# Side-chain replacements in a minibinder against triosephosphate isomerase

The target was triosephosphate isomerase from the Microgenomates group.

Target sequence: MQYFIANWKQNFSLKEAQEWFSRFAPPSTKDQIIVATSHIHLGSITPSPQLSLAAQFVSPYDNGAHTGQIGAQQLRGLVDYCLVGHSETRKDLQETDQLVAQKVRLLQKANITPIVCLDLPYLESQIRVLLLELLEIKNLIFAYEPLSAIGTGQSESPQRANEIAFKITTLAHNRSLPILYGGSVDPFNVTDYLSQEYISGVLVGSASLDPEEFAKIIKPS

Starting binder sequence: DEEEEEEEFEEQLRERLEDLIRRYIEIVENGDDEESEEEAAELFRAIMRAIEILMDLWEERNQ

Predicted starting complex, target first:
């Protein structure tokens, strides 16, 4: 079983999101198809039974006096997954390894599966902070999304991505964790990554904004 | 430095283990109900996991 995650980032009005779902013809598969929408889309879109929703952000605090934030308990029943530690969140909102670990704990308490994004500069430190907080890293997904694949024109090779995925399982002391690749993924390269032993799926950015292109990534010809 | 970060992690993990053991002993000595038994069982599993991680790190260094 493999994971296909559409990360819409900061895109789509509600009407445009509804149109995306109306155009998306999910391929017949046993794999997990996940769409990470903006918070404004959650609760107003009922996806087909073949799809799960993810939030792109969650508060590191439990319910209470945290004006403007969305807590894990509020997301219960709306999503099955939530992105945490995405490089854009780390940069734009000054998210630390400690804040990511707090979010992971709260999401798991709410029965929401964290999708923890990693890159080489903080990959080891983030996993060690998670291990200290949780002692057993389980019931979550890691997504390796190298920033070096953005803006340089050079993506990492499938073999190098697989080496990093193996390193993640070793650091986490759990060889069964799903590890996704989140570099520049399209219908032409997706099978090269999915054929790798330690890569269990993909996290797709800009190519996911077109529902037909996303369907081709899930089931390339 | 990768070696320095690993040594710091091990030290932090040993400190975590000591705290878990201290708390386990407190629960066992002061608890006498079903909730205390459940908490003690959780603490025992956490202790064993921390020891396992420390043993894995020792084995990696001695290969």
């Amino acid at each position: 079983m493999q994971y296909f995650i559409a990360n819409w980032k900061q895109n789509f009005s509600l009407k445009e999101a509804q149109e995306w779902f109306s155009r998306f013809a999910p391929p017949s598969t046993k794999d997990q198809i996940i769409v990470a929408t903006s918070h404004i889309h959650l609760g107003s879109i009922t996806p087909s039974p073949q799809l799960s929703l993810a939030a792109q952000f969650v508060s590191p605090y439990d319910n209470g006096a945290h004006t403007g934030q969305i807590g894990a308990q509020q997301l219960r029943g709306l999503v099955d997954y939530c992105l945490v530690g995405h490089s854009e969140t780390r940069k734009d909102l000054q998210e630390t390894d400690q804040l990511v670990a707090q979010k992971v704990r709260l999401l798991q308490k709410a029965n929401i599966t964290p999708i923890v994004c990693l890159d080489l500069p903080y990959l080891e430190s983030q996993i060690r902070v998670l291990l200290l907080e949780l002692l057993e890293i389980k019931n979550l997904i890691f997504a390796y999304e190298p920033l070096s694949a953005i803006g340089t024109g050079q993506s990492e090779s499938p073999q190098r991505a697989n080496e990093i995925a193996f390193k993640i399982t070793t650091l986490a002391h759990n060889r069964s964790l799903p590890i996704l690749y989140g570099g520049s993924v399209d219908p032409f390269n997706v099978t090269d990554y999915l054929s790798q032993e330690y890569i269990s799926g993909v996290l797709v950015g800009s190519a996911s904004l077109d529902p037909e292109e996303f369907a081709k990534i899930i089931k390339p010809s | 430095d990768e070696e320095e970060e690993e040594e710091e992690f091990e030290e932090q993990l040993r400190e975590r283990l000591e705290d878990l053991i201290r708390r386990y002993i407190e629960i066992v000595e002061n608890g006498d109900d079903e909730e205390s038994e459940e908490e003690a069982a959780e603490l025992f599993r956490a202790i064993m996991r921390a020891i396992e991680i420390l043993m894995d790190l020792w084995e990696e260094r001695n290969q």

All structures and binding outcomes described here were predicted by computation, and none was measured.

## R16N and R49Q

The first mutant exchanged two binder arginines, R16 in helix 1 and R49 in helix 2, for neutral amides. Neither had assignable contacts, because the starting design could not be placed reliably on the target. After R16N and R49Q, the predicted affinity was lower. The mutant's placement was also uncertain, leaving no structural explanation, and the starting design remained the current lead.

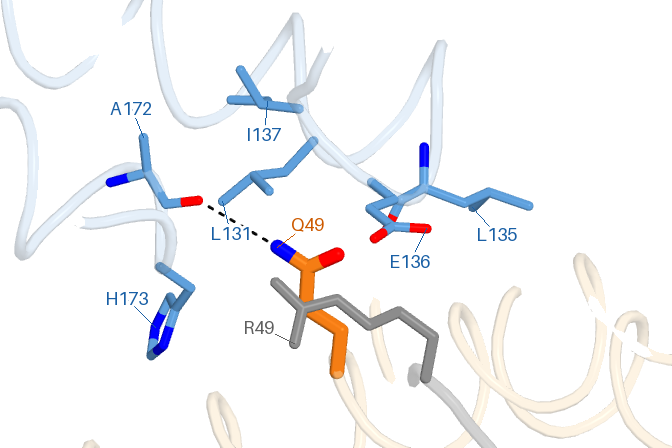
R49Q near target L131, L135, E136 and H173, with the old side chain in gray, the new in orange and target residues in blue. Dashes in these pictures mark polar contacts in a single prediction; only those that persist from model to model count as bonds in the text.

## R49F

Binder R49, still without defined partners, was replaced by phenylalanine alone. Predicted binding strength seemed higher than for the current lead. The binder now took up a credible pose, with F49 against target E136. An aromatic ring probably suited this leucine-rich region better than a flexible, charged chain. R49F was carried forward.

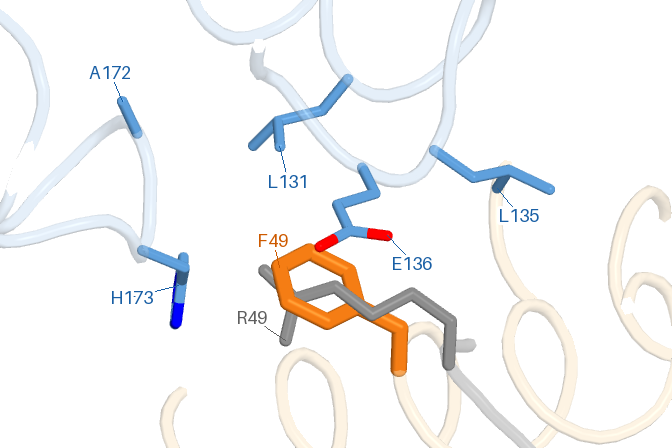
R49F with target L131, L135, E136, A172 and H173.

## Q12I

Q12, in binder helix 1, rested against target L132. Where Q12I was made, the modelled affinity slipped. Isoleucine met the same leucine, so the contacts did not explain the loss, but a more hydrophobic partner for L132 brought no advantage here. Q12 was retained.

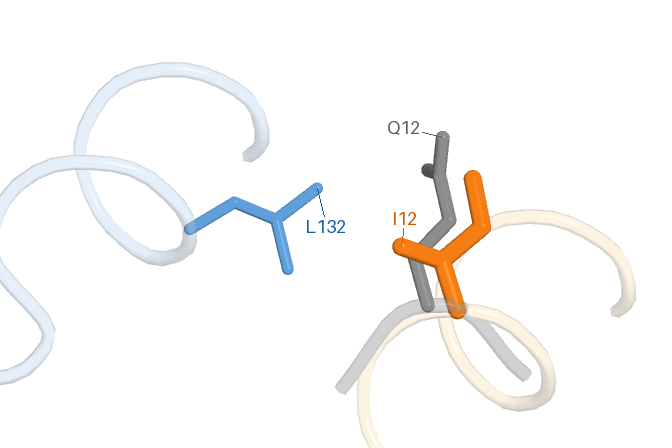
Q12I beside target L132.

## R16Y

Binder R16 hydrogen-bonded to the backbone of target L132 and lay against L135. R16Y appeared to impair predicted binding severely. No dependable pose remained, and the mutant was discarded. A rigid ring probably could not reproduce the way arginine reached past a leucine to donate a hydrogen bond where the target helix ends.

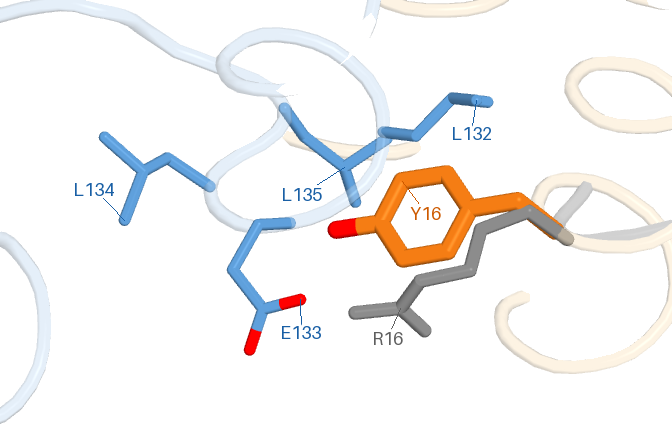
R16Y laid onto the earlier design's pose, with target L132 through L135.

## F9Y and L13R

In binder helix 1, F9 contacted target R128, L131 and L132, while L13 adjoined L132. With F9Y and L13R, the binder was expected to bind much worse. It lost its defined placement, and neither replacement was kept. Both brought polar groups to a largely hydrophobic contact, where shedding water would presumably be costly, although their effects could not be separated.

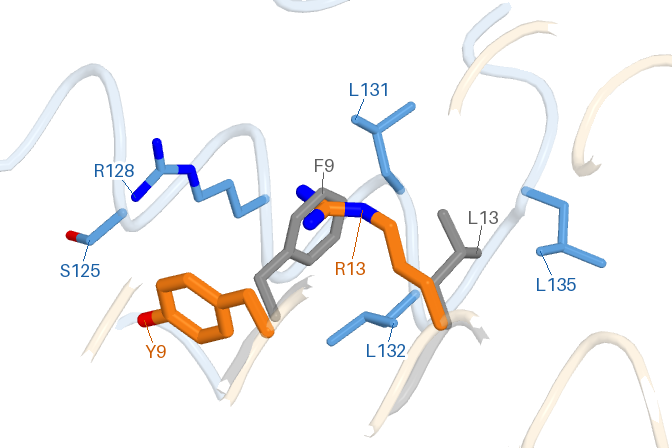
F9Y and L13R laid onto the earlier design's pose, with target R128, L131 and L132.

## E5A and R16K

Binder E5, in helix 1, only grazed target R128, while R16 engaged the L132 backbone and L135. After E5A and R16K, the computed affinity was higher. A5 still brushed R128, and K16 kept the L135 contact without the hydrogen bond. Elsewhere, binder E2 formed a salt bridge with R128, and binder I53 left target L131.

Lysine preserved the positive charge and flexibility that tyrosine had lacked, while removing E5 may have favored the pairing of E2 with R128. Neither replacement could be credited alone, and both entered the current lead.

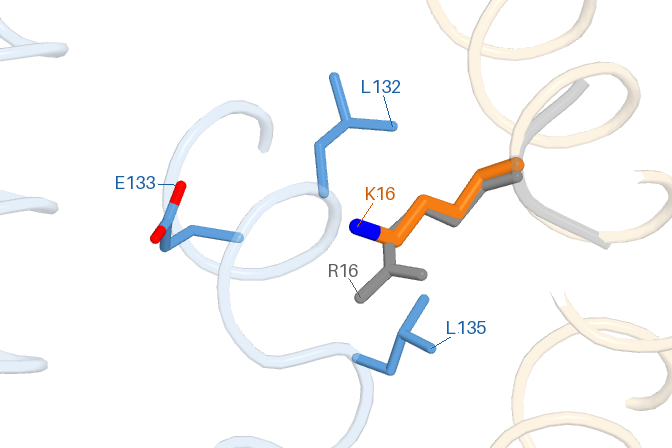
R16K with target L132, E133 and L135.

## I27A

I27, in binder helix 1, had no persistent partner on the target. Predicted binding strength for the I27A mutant seemed level with the current lead. A27 was equally uninvolved, which probably explained the tolerance. In helix 2, binder A46 gained contact with target L135, while binder R45 lost its salt bridge to E136. The replacement was not adopted.

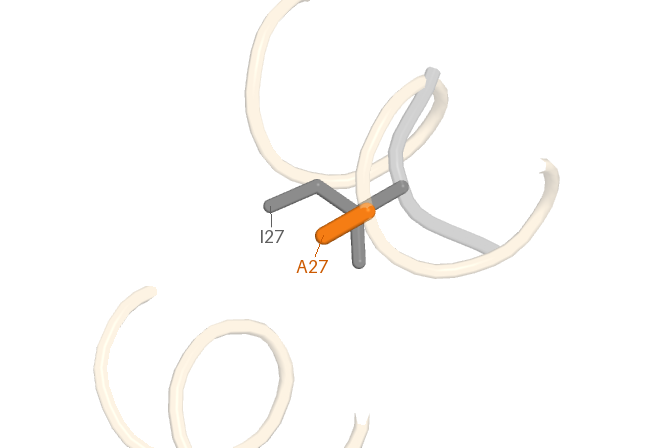
I27A, with no target residue close enough to be drawn.

## L20I and E60K

Binder L20, in helix 1, skimmed target L135, and E60, in helix 2, made no lasting contact. Where L20I and E60K were made, the modelled affinity was roughly preserved. I20 remained marginal and K60 unengaged, although binder A46 and I53 gained contacts with target L135 and L131, respectively. Both edited positions seemed too peripheral for side-chain shape or charge to matter much, and the current lead stood.

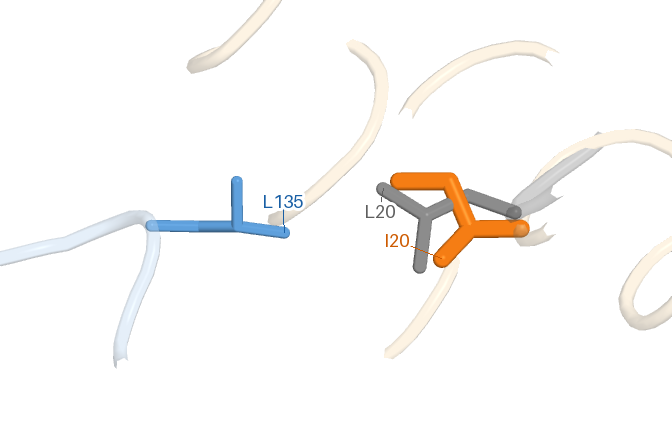
L20I near target L135.

## D1S and Y24F

Neither D1, at the binder's N-terminus, nor Y24, in helix 1, engaged the target consistently. D1S and Y24F appeared to have little effect on predicted binding. The new residues also stayed clear, so the removed charge and hydroxyl were probably dispensable. Binder I53 gained contact with target L131, and the bridge from binder R45 to target E136 lapsed. Neither replacement was kept.

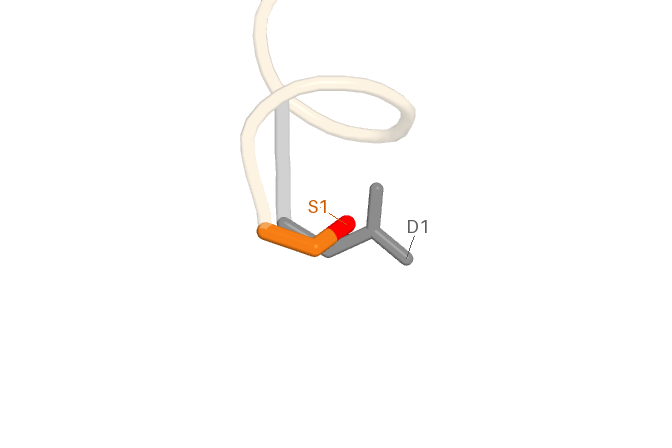
D1S, with no target residue near enough to show.

## L13I and F49V

Binder L13 lay against target L132, and F49 now spanned target L135, E136 and H173. With L13I and F49V, the binder was expected to bind far worse. The pose became unreliable, and the pair was dropped. Both new residues were hydrophobic, suggesting that size and shape also mattered. Valine lacks the ring's reach, and both side chains branch at the β-carbon, which suits helices less well.

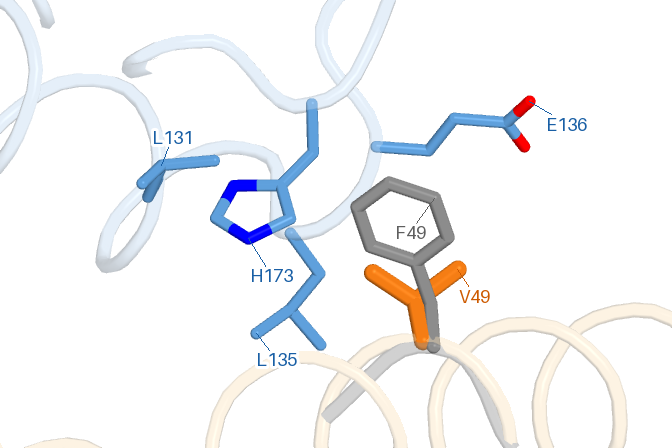
F49V laid onto the earlier design's pose, with target L131, L135, E136 and H173.

## L13S and R45Y

This mutant altered binder L13, a partner of target L132, and R45, which formed a salt bridge with target E136 while lying near the similarly charged K138. After L13S and R45Y, the predicted affinity was much lower. No trustworthy pose emerged, and both were rejected. Serine would leave L132 less covered, and tyrosine could not form the salt bridge. That bridge had lapsed harmlessly in other mutants, making L13S the likelier, though unproven, cause.

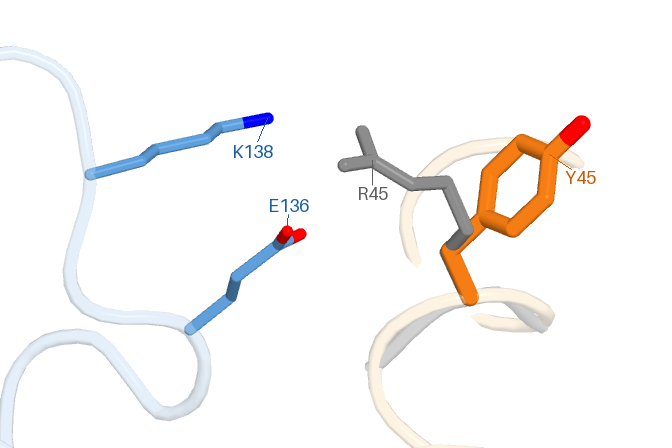
R45Y laid onto the earlier design's pose, with target E136 and K138.

## E2Y and D56N

Binder E2, in helix 1, paired with target R128 near the acidic E124, while D56, in helix 2, touched and hydrogen-bonded to target H173. Computed binding strength for the E2Y and D56N mutant seemed lower than for the current lead. Y2 made only glancing contact with E124 and R128, and N56 stayed against H173 without the hydrogen bond. Losing these polar interactions plausibly outweighed a new contact between binder I53 and target L131. Both acidic residues were retained.

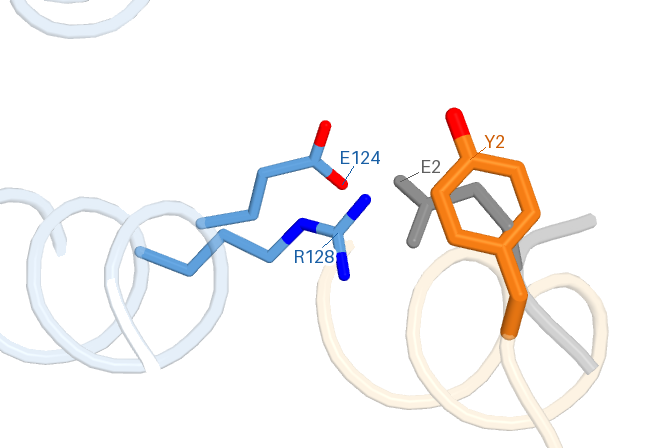
E2Y with target E124 and R128.

## F9I and F49G

These replacements removed two binder rings: F9, against target R128, L131 and L132, and F49, against L135, E136 and H173. Where F9I and F49G were made, the modelled affinity fell sharply. The binder could no longer be positioned with confidence, and the mutant was discarded. Isoleucine offers less surface than phenylalanine, while glycine offers no side chain and tends to loosen helices, so either might have been responsible.

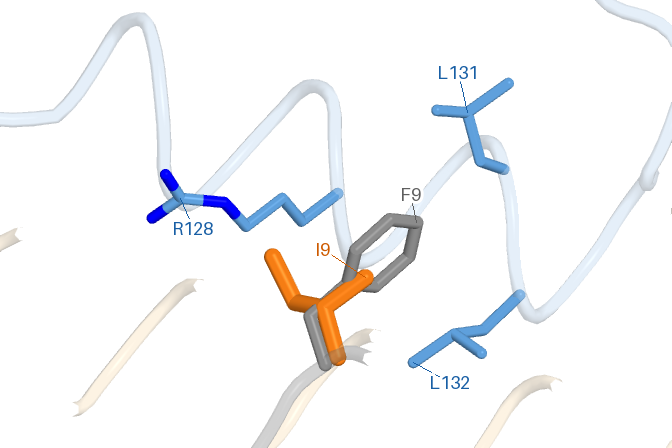
F9I laid onto the earlier design's pose, with target R128, L131 and L132.

## E6D and A50T

Binder E6, in helix 1, lightly touched target R128, and A50, in helix 2, grazed target L135. E6D and A50T appeared to improve predicted binding greatly. D6 formed a salt bridge with R128, despite the nearby negative charge of target E124, and binder E2 withdrew from both. T50 had no stable target contact. Binder K16 gave up its packing against L135, settled against L132 and hydrogen-bonded to the backbones of target L131 and L134.

The shorter acid may have met R128 in a better geometry, with K16 capping the exposed carbonyls at the end of the target helix. An indirect contribution from T50 could not be excluded. Both replacements were carried forward.

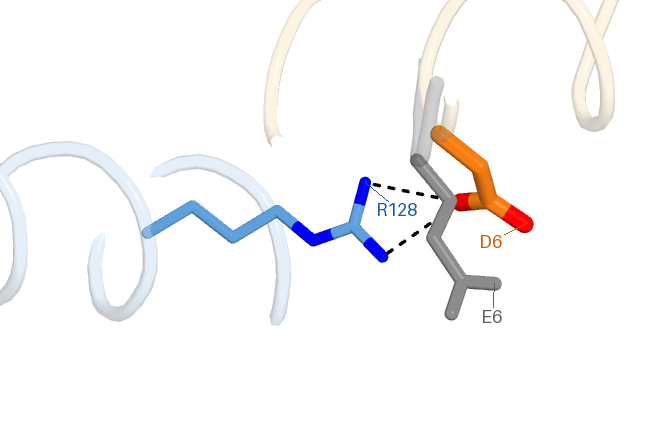
E6D beside target R128.

## D1S and E52S

Binder D1, at the N-terminus, and E52, in helix 2, both lacked regular target contacts. With D1S and E52S, the binder was expected to bind about equally well. Neither serine engaged the target, suggesting that these charges contributed little. The current lead was unchanged.

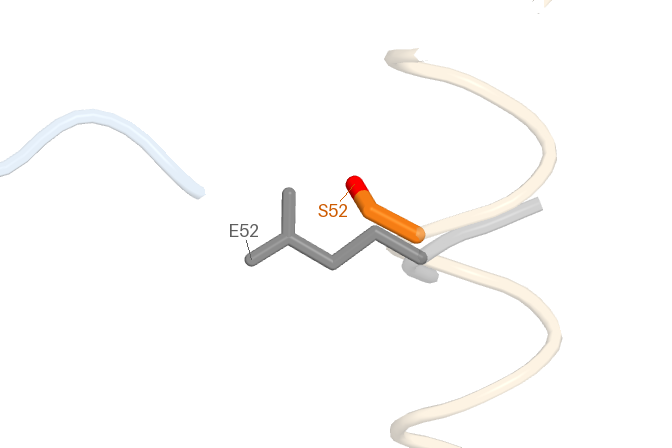
E52S, with no target residue close enough to be drawn.

## S36A

S36, in binder helix 2, lay outside the interface. After S36A, the predicted affinity was essentially the same. Alanine generally favors helices, but it reached no target residue here and was not adopted.

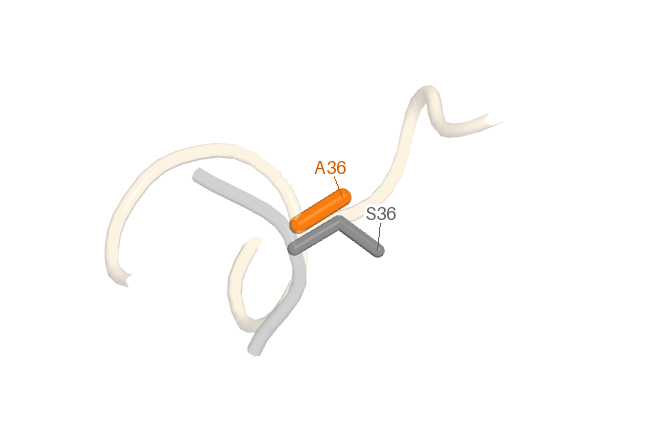
S36A, with no target residue near enough to show.

## D33G and E52S

Neither D33, in the binder's connecting loop, nor E52, in helix 2, had a consistent target partner. Modelled binding strength for the D33G and E52S mutant seemed level with the current lead. Both new residues remained uninvolved, and the loop apparently accommodated glycine's flexibility. Neither replacement was kept.

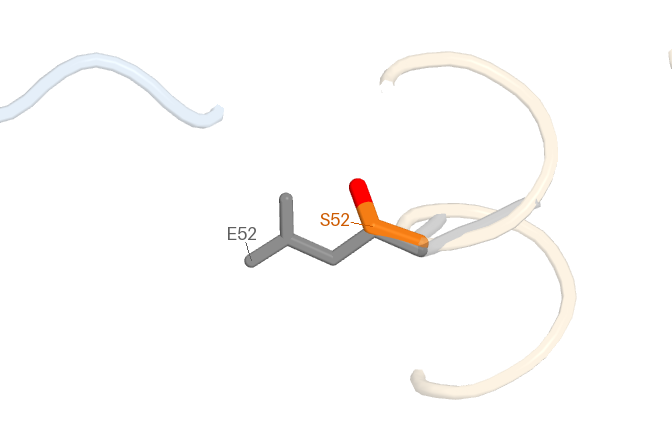
E52S, shown without target residues because none lies close enough.

## The final design and the target's preferences

The best design combined E5A, E6D, R16K, R49F and A50T. It had a confidently modelled interface and was predicted to bind far better than the starting design.

Final binder sequence: DEEEADEEFEEQLREKLEDLIRRYIEIVENGDDEESEEEAAELFRAIMFTIEILMDLWEERNQ

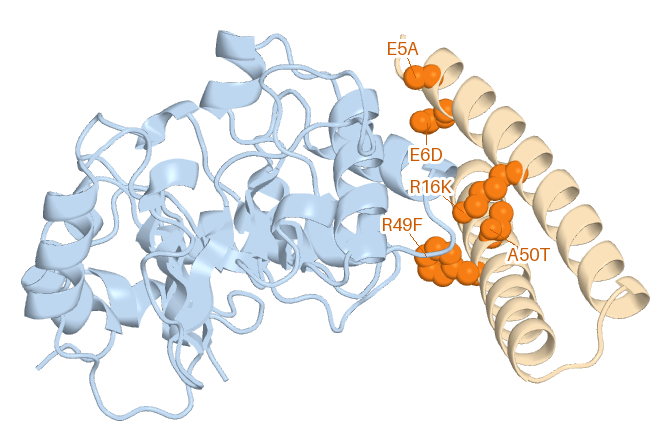
The whole final complex, with the target pale blue, the binder pale orange and side chains that differ from the start as orange spheres.

The predictions favored a hydrophobic center over target L131, L132 and L135. From binder helix 1, F9 covered R128, L131 and L132, while Q12 and L13 adjoined L132. From helix 2, F49 met L131, E136 and H173, I53 met L131 and H173, and E42 and A46 lay against L135. The evidence was clearest for an aromatic ring at 49, since F9 and L13 were altered only in double mutants.

Around this center, the models favored specific polar partners: a short acid at binder position 6 for target R128, an aspartate at 56 for H173, and a long, flexible cation at 16. In the final model, K16 hydrogen-bonded to the backbones of target L131, L134 and L135. Binder R45 paired with target E136, although that bridge seemed less essential.

The predictions argued against tyrosine at binder position 16, isoleucine at 12, and combinations that made 9, 13 or 49 smaller, more polar or β-branched. Replacements at 1, 20, 24, 27, 33, 36, 52 and 60, at or beyond the edge of the interface, left predicted binding about the same.